# Shaping a minibinder against an SH2 domain

The target is an SH2 domain-containing protein from birds (Neognathae), and the sequence used may be a single domain of it. SH2 domains typically recognize phosphorylated tyrosines. The binding site runs from a pocket of arginines and serines, across a central strand, to an aromatic patch beside a lysine-bearing loop.

Target sequence: MGHGGEWWYAGRISRQLAEERLLKCKHPGAFLIRDSESSPGEFSISVNYGQHVQHFKVLREKNGKYFLWEEKFNSLNELVDFYRTTTIAKKQQIFLRDEDQTQEVPSGDGNVQGWGVE

Starting binder, a helical protein of 90 residues: GFKEAVDRAIEILKEYAKNAEEAVKEFPEFKIPEVDLVNQLIQTAQVLRVAKEEGSREAVIKELKKLGDDDGMGDPVDWAIELLKELEKQ

This is the structural model for those sequences.
Amino acid sequence: MGHGGEWWYAGRISRQLAEERLLKCKHPGAFLIRDSESSPGEFSISVNYGQHVQHFKVLREKNGKYFLWEEKFNSLNELVDFYRTTTIAKKQQIFLRDEDQTQEVPSGDGNVQGWGVE
Amino acid sequence: GFKEAVDRAIEILKEYAKNAEEAVKEFPEFKIPEVDLVNQLIQTAQVLRVAKEEGSREAVIKELKKLGDDDGMGDPVDWAIELLKELEKQ
Repeated sequence: MGHGGEWWYAGRISRQLAEERLLKCKHPGAFLIRDSESSPGEFSISVNYGQHVQHFKVLREKNGKYFLWEEKFNSLNELVDFYRTTTIAKKQQIFLRDEDQTQEVPSGDGNVQGWGVE
Repeated sequence: GFKEAVDRAIEILKEYAKNAEEAVKEFPEFKIPEVDLVNQLIQTAQVLRVAKEEGSREAVIKELKKLGDDDGMGDPVDWAIELLKELEKQ
């Protein structure tokens, strides 16, 4: 559990790139937090739902607490940890889990040039 | 006023979410998009509630549009904007 170097914080990546990345994981609940493209300093959570990705805006109360729904948190870490054991989705059972250790995303087997026979 | 139009829009969006939820219960095997819609409608209502505290119409509309762009909630955002336009005319 790397507190200051959380693997789930992806920084400023697009919504589309987050979707592509999370769908490679094949595990419902795989997630990342990204900076909002429209509002630097604000955050979104992108979550693998199995066959598609859903996104959630992280909201702030006036007192600075973070939230998605009813529960409020003092930090993003606490928010993330809460939704590891409480579903993040209304009407569905989606629990946050760390993204698989996908370093870079090469083509996989190293002979990608041959699969298109191009 | 404007804040009351926002409160009414929030109530209507929550009602839309309840309607989507009921549709999912009736046809659960074919309603995955409605489950997503429930979450999106509730989040859109939450964005309205938070943005209302900033006070200006332009700020609220701007926050809604960001939600559509950043988080892909196009239909709920469009509905919220239309609701605000209609409710303010009254």

All structures and binding outcomes here are computer predictions, not measurements. Each trial alters the incumbent, meaning the best design so far, and is compared with it.

## Helix 2 and the central strand

Problem: Binder Q40, on helix 2, only grazes target Q54. What does Q40Y do?

Solution: The calculation disfavors it, and the starting design stays. Y40 hydrogen bonds to and rests against target Q54, but packing around target K90 and K91 is rearranged. Fitting the ring may cost more than its contacts return.

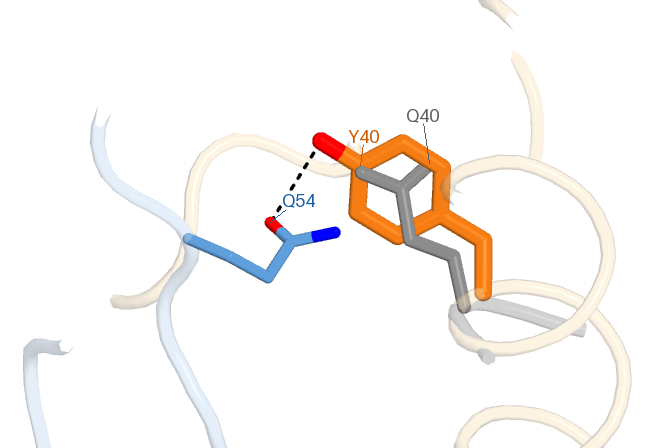
Q40Y beside target Q54, with the old side chain gray, the new one orange and the target residue blue. The close-ups each come from a single predicted structure, whose polar contacts are dashed; a bond that most other predictions lack is treated as absent in the text.

Problem: On helix 2, binder Q43 lies against target F56 and W69 and hydrogen bonds to the backbone of target K57 and L68. Binder R49 forms a salt bridge with target E61. How do Q43V and R49S fare together?

Solution: They score far below the incumbent, and the binder cannot be placed reliably. A short, branched valine may fail to fill glutamine's space, though removing the salt bridge could also matter.

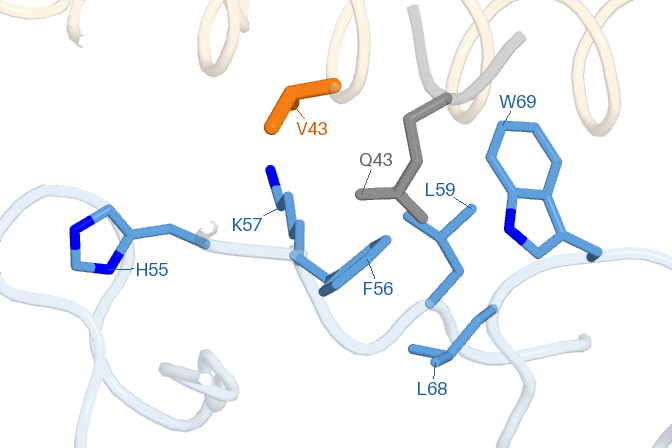
Q43V among target F56, K57, L68 and W69.

## Around target K57

Problem: On helix 3, binder L67 leans on target K57, and the backbone of binder D69 hydrogen bonds to target R15. What follows from L67A with D69K?

Solution: The variant is predicted to bind worse. The backbone bond survives, but A67 hardly reaches target K57. Lost packing or a positive charge near the target's arginines could be responsible, and this trial cannot separate them.

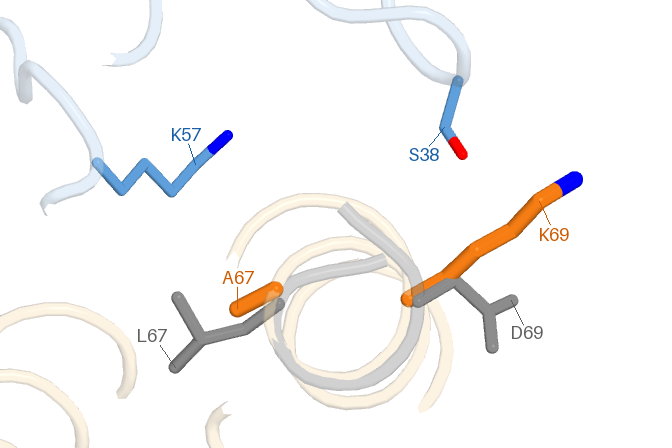
L67A and D69K with target S38 and K57.

Problem: What if binder L67, resting on target K57, grows instead through L67F?

Solution: It scores level with the incumbent and is not kept. F67 maintains the packing, and the backbones of binder G68 and G72 gain hydrogen bonds to target R15, while binder K66 leaves target S39. Either large hydrophobic residue seems to suit the lysine's carbon chain.

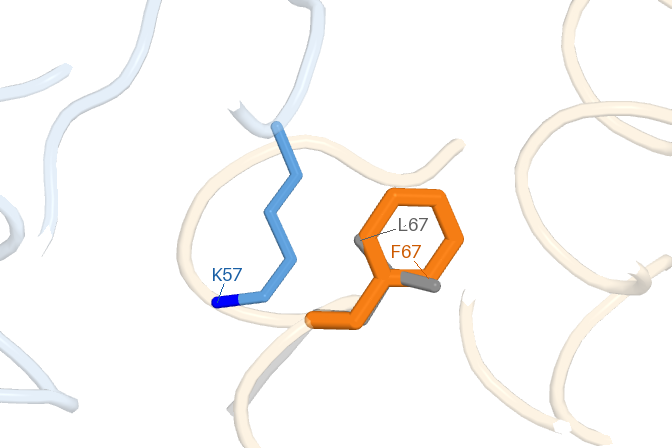
L67F next to target K57.

Problem: Binder Q43 touches target F56 and W69 and bonds to the target backbone at K57 and L68. How does the similarly shaped Q43E do?

Solution: It is computed to be strongly unfavorable, with no dependable bound arrangement. Glutamate lacks the amide's hydrogen bond donor, and burying its charge against aromatic rings is probably costly.

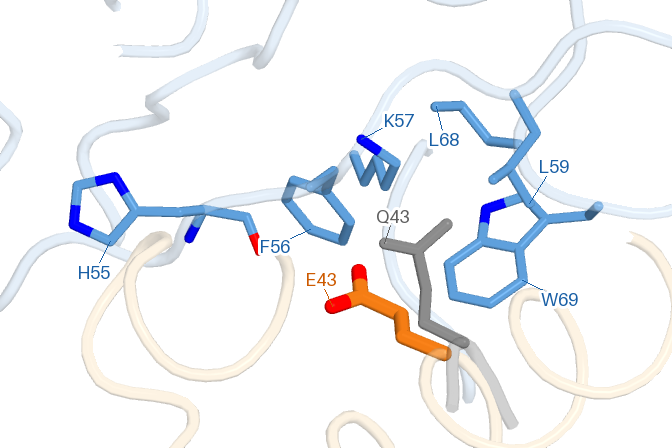
Q43E laid onto the earlier design's pose, with target F56, K57, L68 and W69.

## The flanking loops and the arginine pocket

Problem: Binder E21, on helix 1, forms a salt bridge with target K91, and binder K66, on helix 3, hydrogen bonds to target S39. What comes of E21D with K66L?

Solution: Predicted binding is about the same, so the incumbent stands. Both interactions vanish, while binder V38 settles against target K90 and K91, and binder N39 against target F56. The polar contacts may be worth little, or the new packing may offset them.

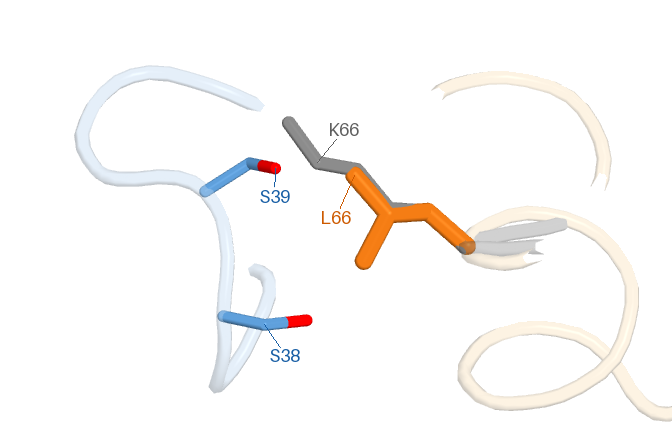
K66L near target S38 and S39.

Problem: Binder I42, on helix 2, sits against target W69 and K90, while binder E63, on helix 3, lies near the like-charged target E42. What is the effect of I42D with E63Q?

Solution: The pair scores below the incumbent. Binder D42 keeps both neighbors, and Q63 removes the like-charge pairing and just brushes target K57. A carboxylate against tryptophan is a plausible cost, although neither substitution is tested alone.

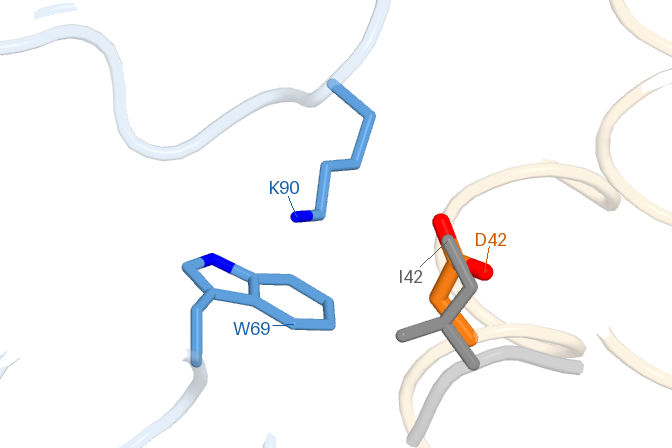
I42D with target W69 and K90.

Problem: Binder Q46, on helix 2, touches target L59 and bonds to the backbone of target W69. Binder D71, on helix 3, forms a salt bridge with target R34 and a hydrogen bond with target S44. Where do Q46M and D71N lead?

Solution: The calculation shows no real preference, and neither is kept. M46 lies against target L59 and W69. N71 loses the salt bridge but holds target S44 and adds contact with target F56, so packing may compensate for lost polar interactions.

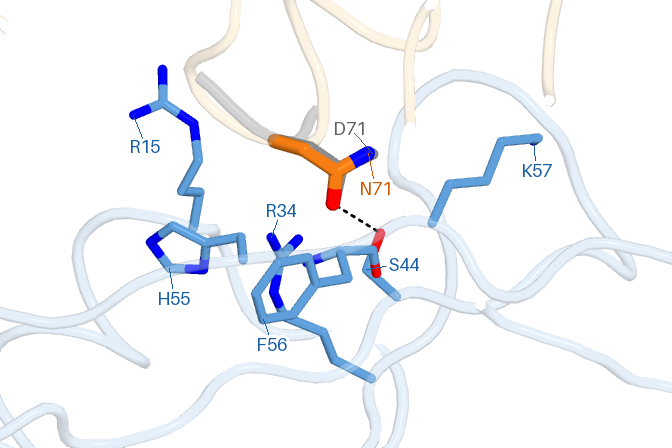
D71N among target R34, S44, H55, F56 and K57.

Problem: Binder D69 bonds to target R15 through its backbone. Does D69E make a difference?

Solution: Hardly any is computed, and the incumbent remains. E69 keeps the charge and the backbone bond, which presumably depends little on side chain length.

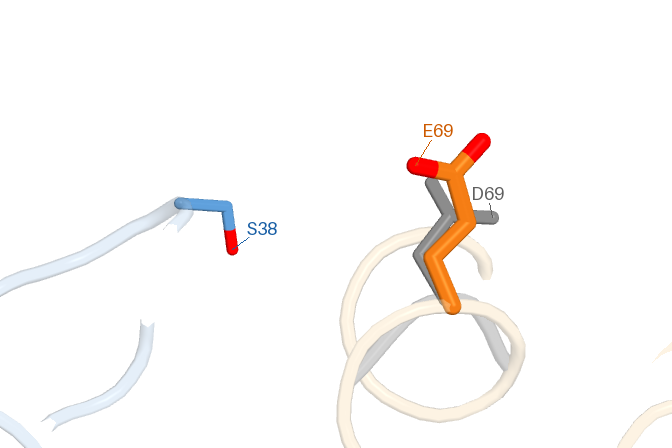
D69E beside target S38.

Problem: Binder E63 sits close to another acid, target E42. What does shortening it with E63D do?

Solution: The variant scores about even and is set aside. D63 has no lasting target contact, suggesting that any original repulsion is mild.

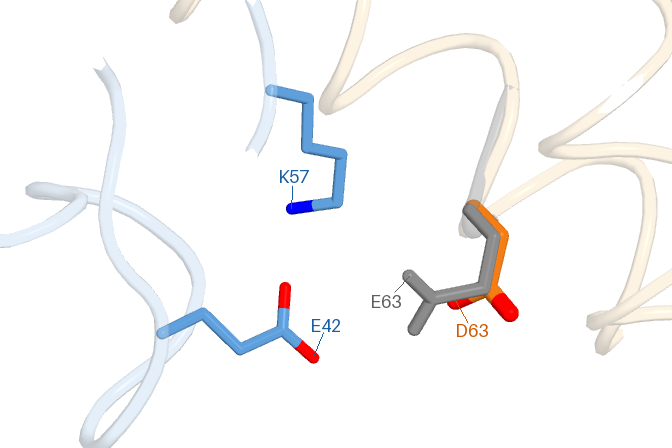
E63D with target E42 and K57.

Problem: Binder I42 contacts target W69 and K90. How does I42R compare?

Solution: It is neither favored nor disfavored, so isoleucine stays. Binder R42 keeps contact with target W69 only, and binder N39 trades target K90 for a hydrogen bond to target Y49. Arginine's long, cationic side chain may suit a tryptophan ring better than aspartate does.

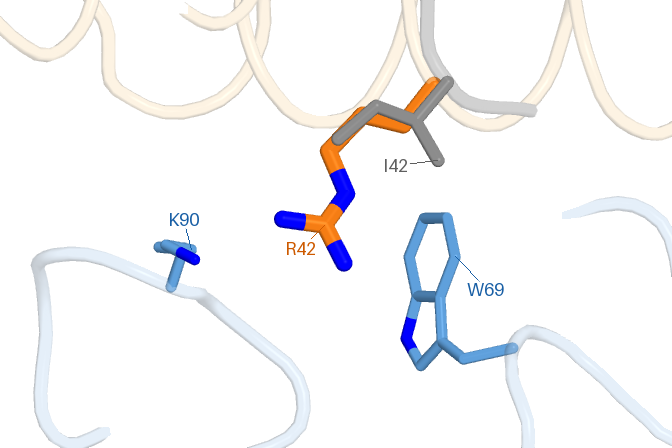
I42R alongside target W69 and K90.

Problem: Binder E63 neighbors target E42, and binder K66 hydrogen bonds to target S39. What happens when E63R and K66E reverse both charges?

Solution: The prediction scarcely moves, and the incumbent holds. R63 forms a salt bridge with target E42, as binder D70 and D71 do with target K57. E66 still bonds to target S39 but sits near target E42, so the repulsion may simply have moved.

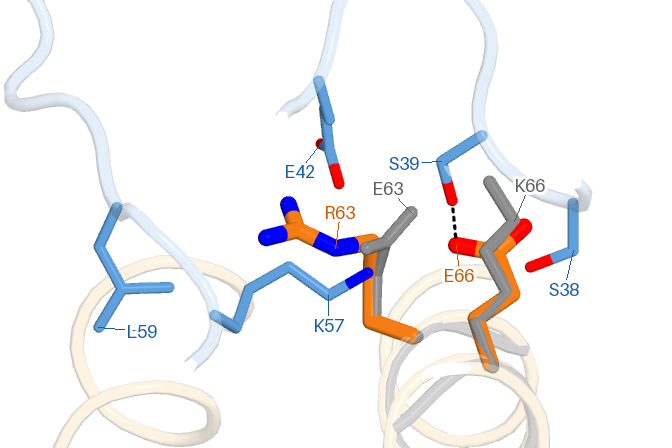
E63R and K66E with target S38, S39, E42 and K57.

## Along helix 2

Problem: Binder Q43 combines backbone hydrogen bonds to the target with packing against target F56 and W69. What does the nonpolar Q43L do?

Solution: It is predicted to bind about as well, and is not adopted. L43 loses the hydrogen bonds but keeps the aromatic contacts, while binder N39 and Q46 gain bonds elsewhere. Taken with valine and glutamate, this suggests that an uncharged side chain with enough reach matters more than the amide.

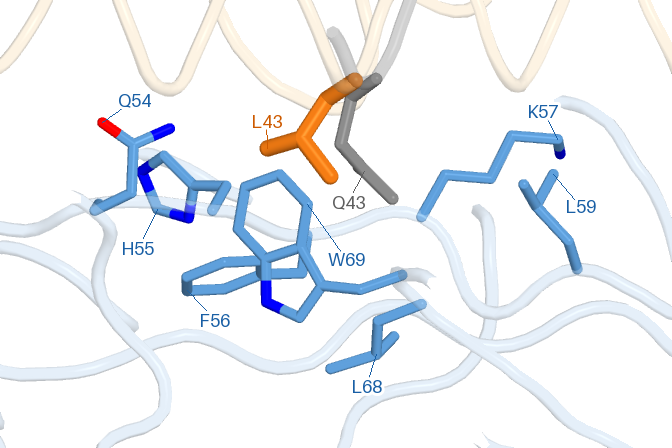
Q43L among target F56, K57, L68 and W69.

Problem: Binder I32, early in helix 2, makes only glancing contact with target H52. How does I32E fare?

Solution: The calculation favors it, and it becomes the incumbent. E32 hydrogen bonds to target H52 and lies against it. The likely reason is that glutamate gives the histidine a polar partner, which isoleucine cannot.

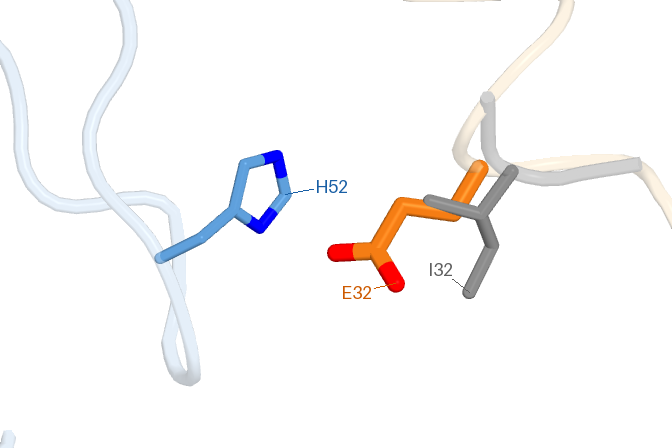
I32E beside target H52.

Problem: Binder V35, on helix 2, now rests on target K91 and Q92. Binder D70, on helix 3, hydrogen bonds to target S36 and S38 and, through its backbone, to target R34. What do V35W and D70L do together?

Solution: They are heavily disfavored, and no trustworthy complex emerges. Leucine's side chain cannot bond to the serines, and tryptophan may crowd the target's loop. Either or both could explain the drop.

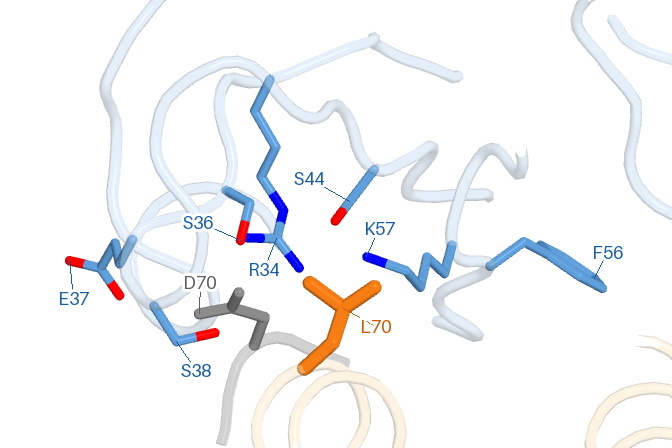
D70L among target R34, S36, S38 and S44.

Problem: With binder V35 against target K91 and Q92, what does V35L alone do?

Solution: It scores above the incumbent and is carried forward with I32E. L35 has the same partners, so the contacts alone do not explain the gain. Leucine may fit more closely, and it generally suits a helix better than valine.

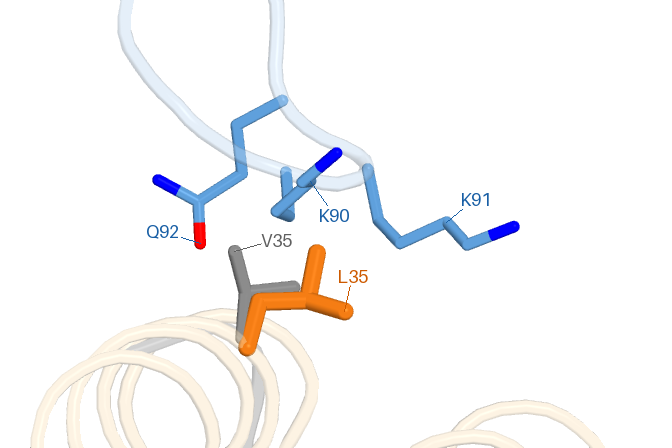
V35L with target K90, K91 and Q92.

Problem: Binder Q46 touches target L59 and bonds to the backbone of target W69. What is the result of Q46N?

Solution: Computed binding is essentially unchanged, and the incumbent stays. The shorter N46 only skims the target, while binder Q43 gains a bond to the backbone of target H55. As with methionine, glutamine's contacts here appear replaceable.

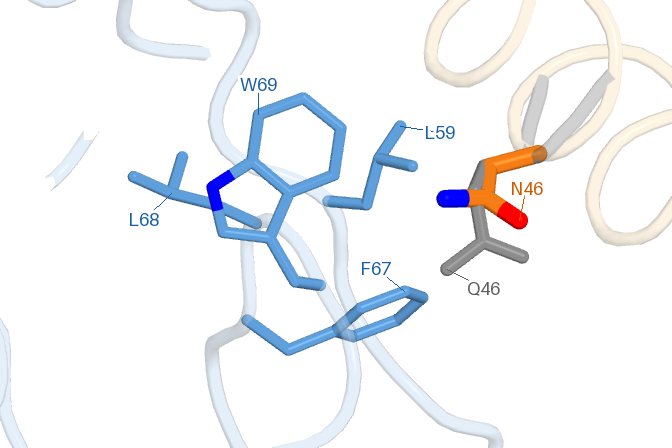
Q46N near target L59, F67, L68 and W69.

## The serine loop and its surroundings

Problem: Binder Q46 meets target L59 and W69, and binder D70 bonds to target R34, S36 and S38. How does Q46N fare when joined by D70E?

Solution: The pair is computed to be favorable, and both enter the incumbent. E70 keeps aspartate's bonds, adds one to the backbone of target S38 and presses against target S36. N46 bonds to the backbone of target L68. Since Q46N alone is neutral, the gain points to D70E, by itself or in combination, perhaps because the longer acid reaches the serine loop more fully.

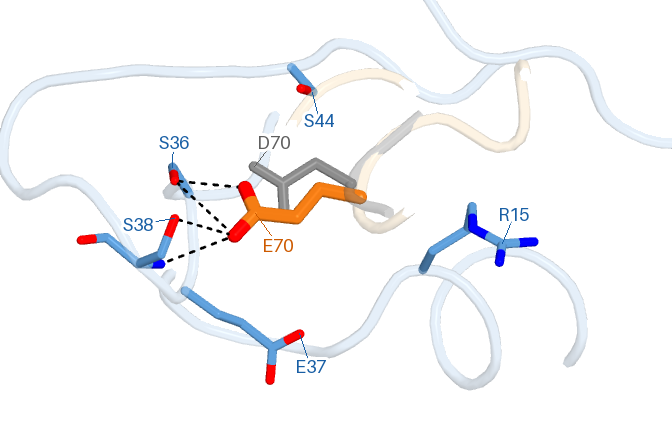
D70E with target R15, S36, E37, S38 and S44.

Problem: Binder G72, in a loop, scarcely meets target R15. What does adding a side chain with G72N do?

Solution: It scores on a par with the incumbent and is not kept. N72 rests against target R15, while binder N39 loses a hydrogen bond to target Q92, and these effects may cancel.

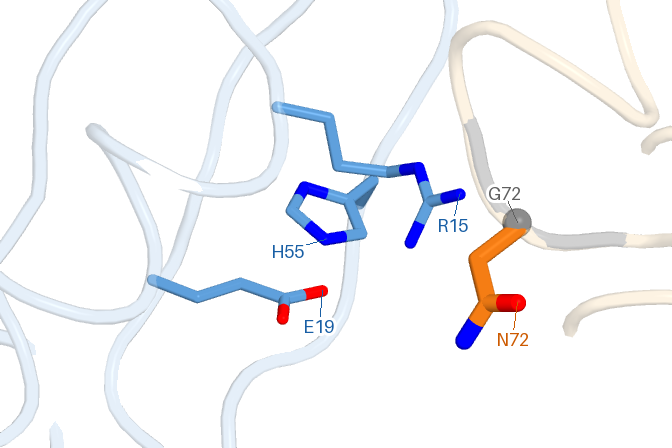
G72N near target R15, E19 and H55.

## The whole interface

The best design carries I32E, V35L, Q46N and D70E. It is predicted to bind far better than the start, and its interface is modelled with confidence.

Final sequence: GFKEAVDRAIEILKEYAKNAEEAVKEFPEFKEPELDLVNQLIQTANVLRVAKEEGSREAVIKELKKLGDEDGMGDPVDWAIELLKELEKQ

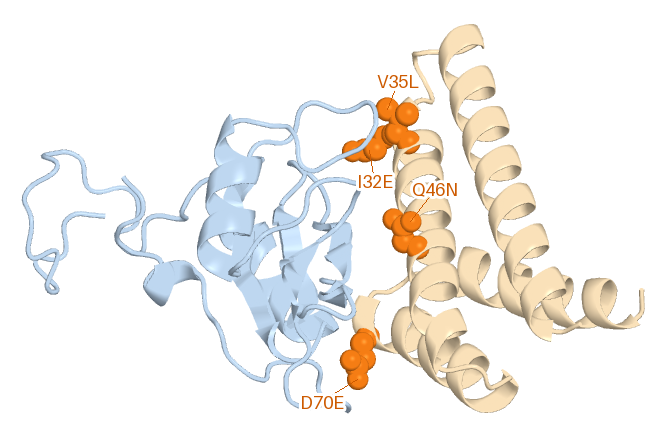
The final complex, with the target pale blue, the binder pale orange and the side chains that differ from the start as orange spheres.

Along binder helix 2, the predictions favor glutamate at 32 to pair with target H52, leucine at 35 against target K91 and Q92, and glutamine or leucine at 43 against target F56 and W69. On helix 3, they favor an acid at 70 for target S36 and S38, with glutamate doing best alongside N46. Binder D71 pairs with target R34, although asparagine is tolerated there together with Q46M.

Binder position 42 accepts isoleucine or arginine, 67 accepts leucine or phenylalanine, and 46, 63 and 66 appear permissive. The predictions argue most clearly against glutamate at 43, and also against tyrosine at 40. Paired trials cast less certain doubt on Q43V, I42D, L67A, D69K, V35W and D70L. Overall, they favor uncharged packing at the center and well-placed acids at either end, while extra contacts alone do not ensure a computed gain.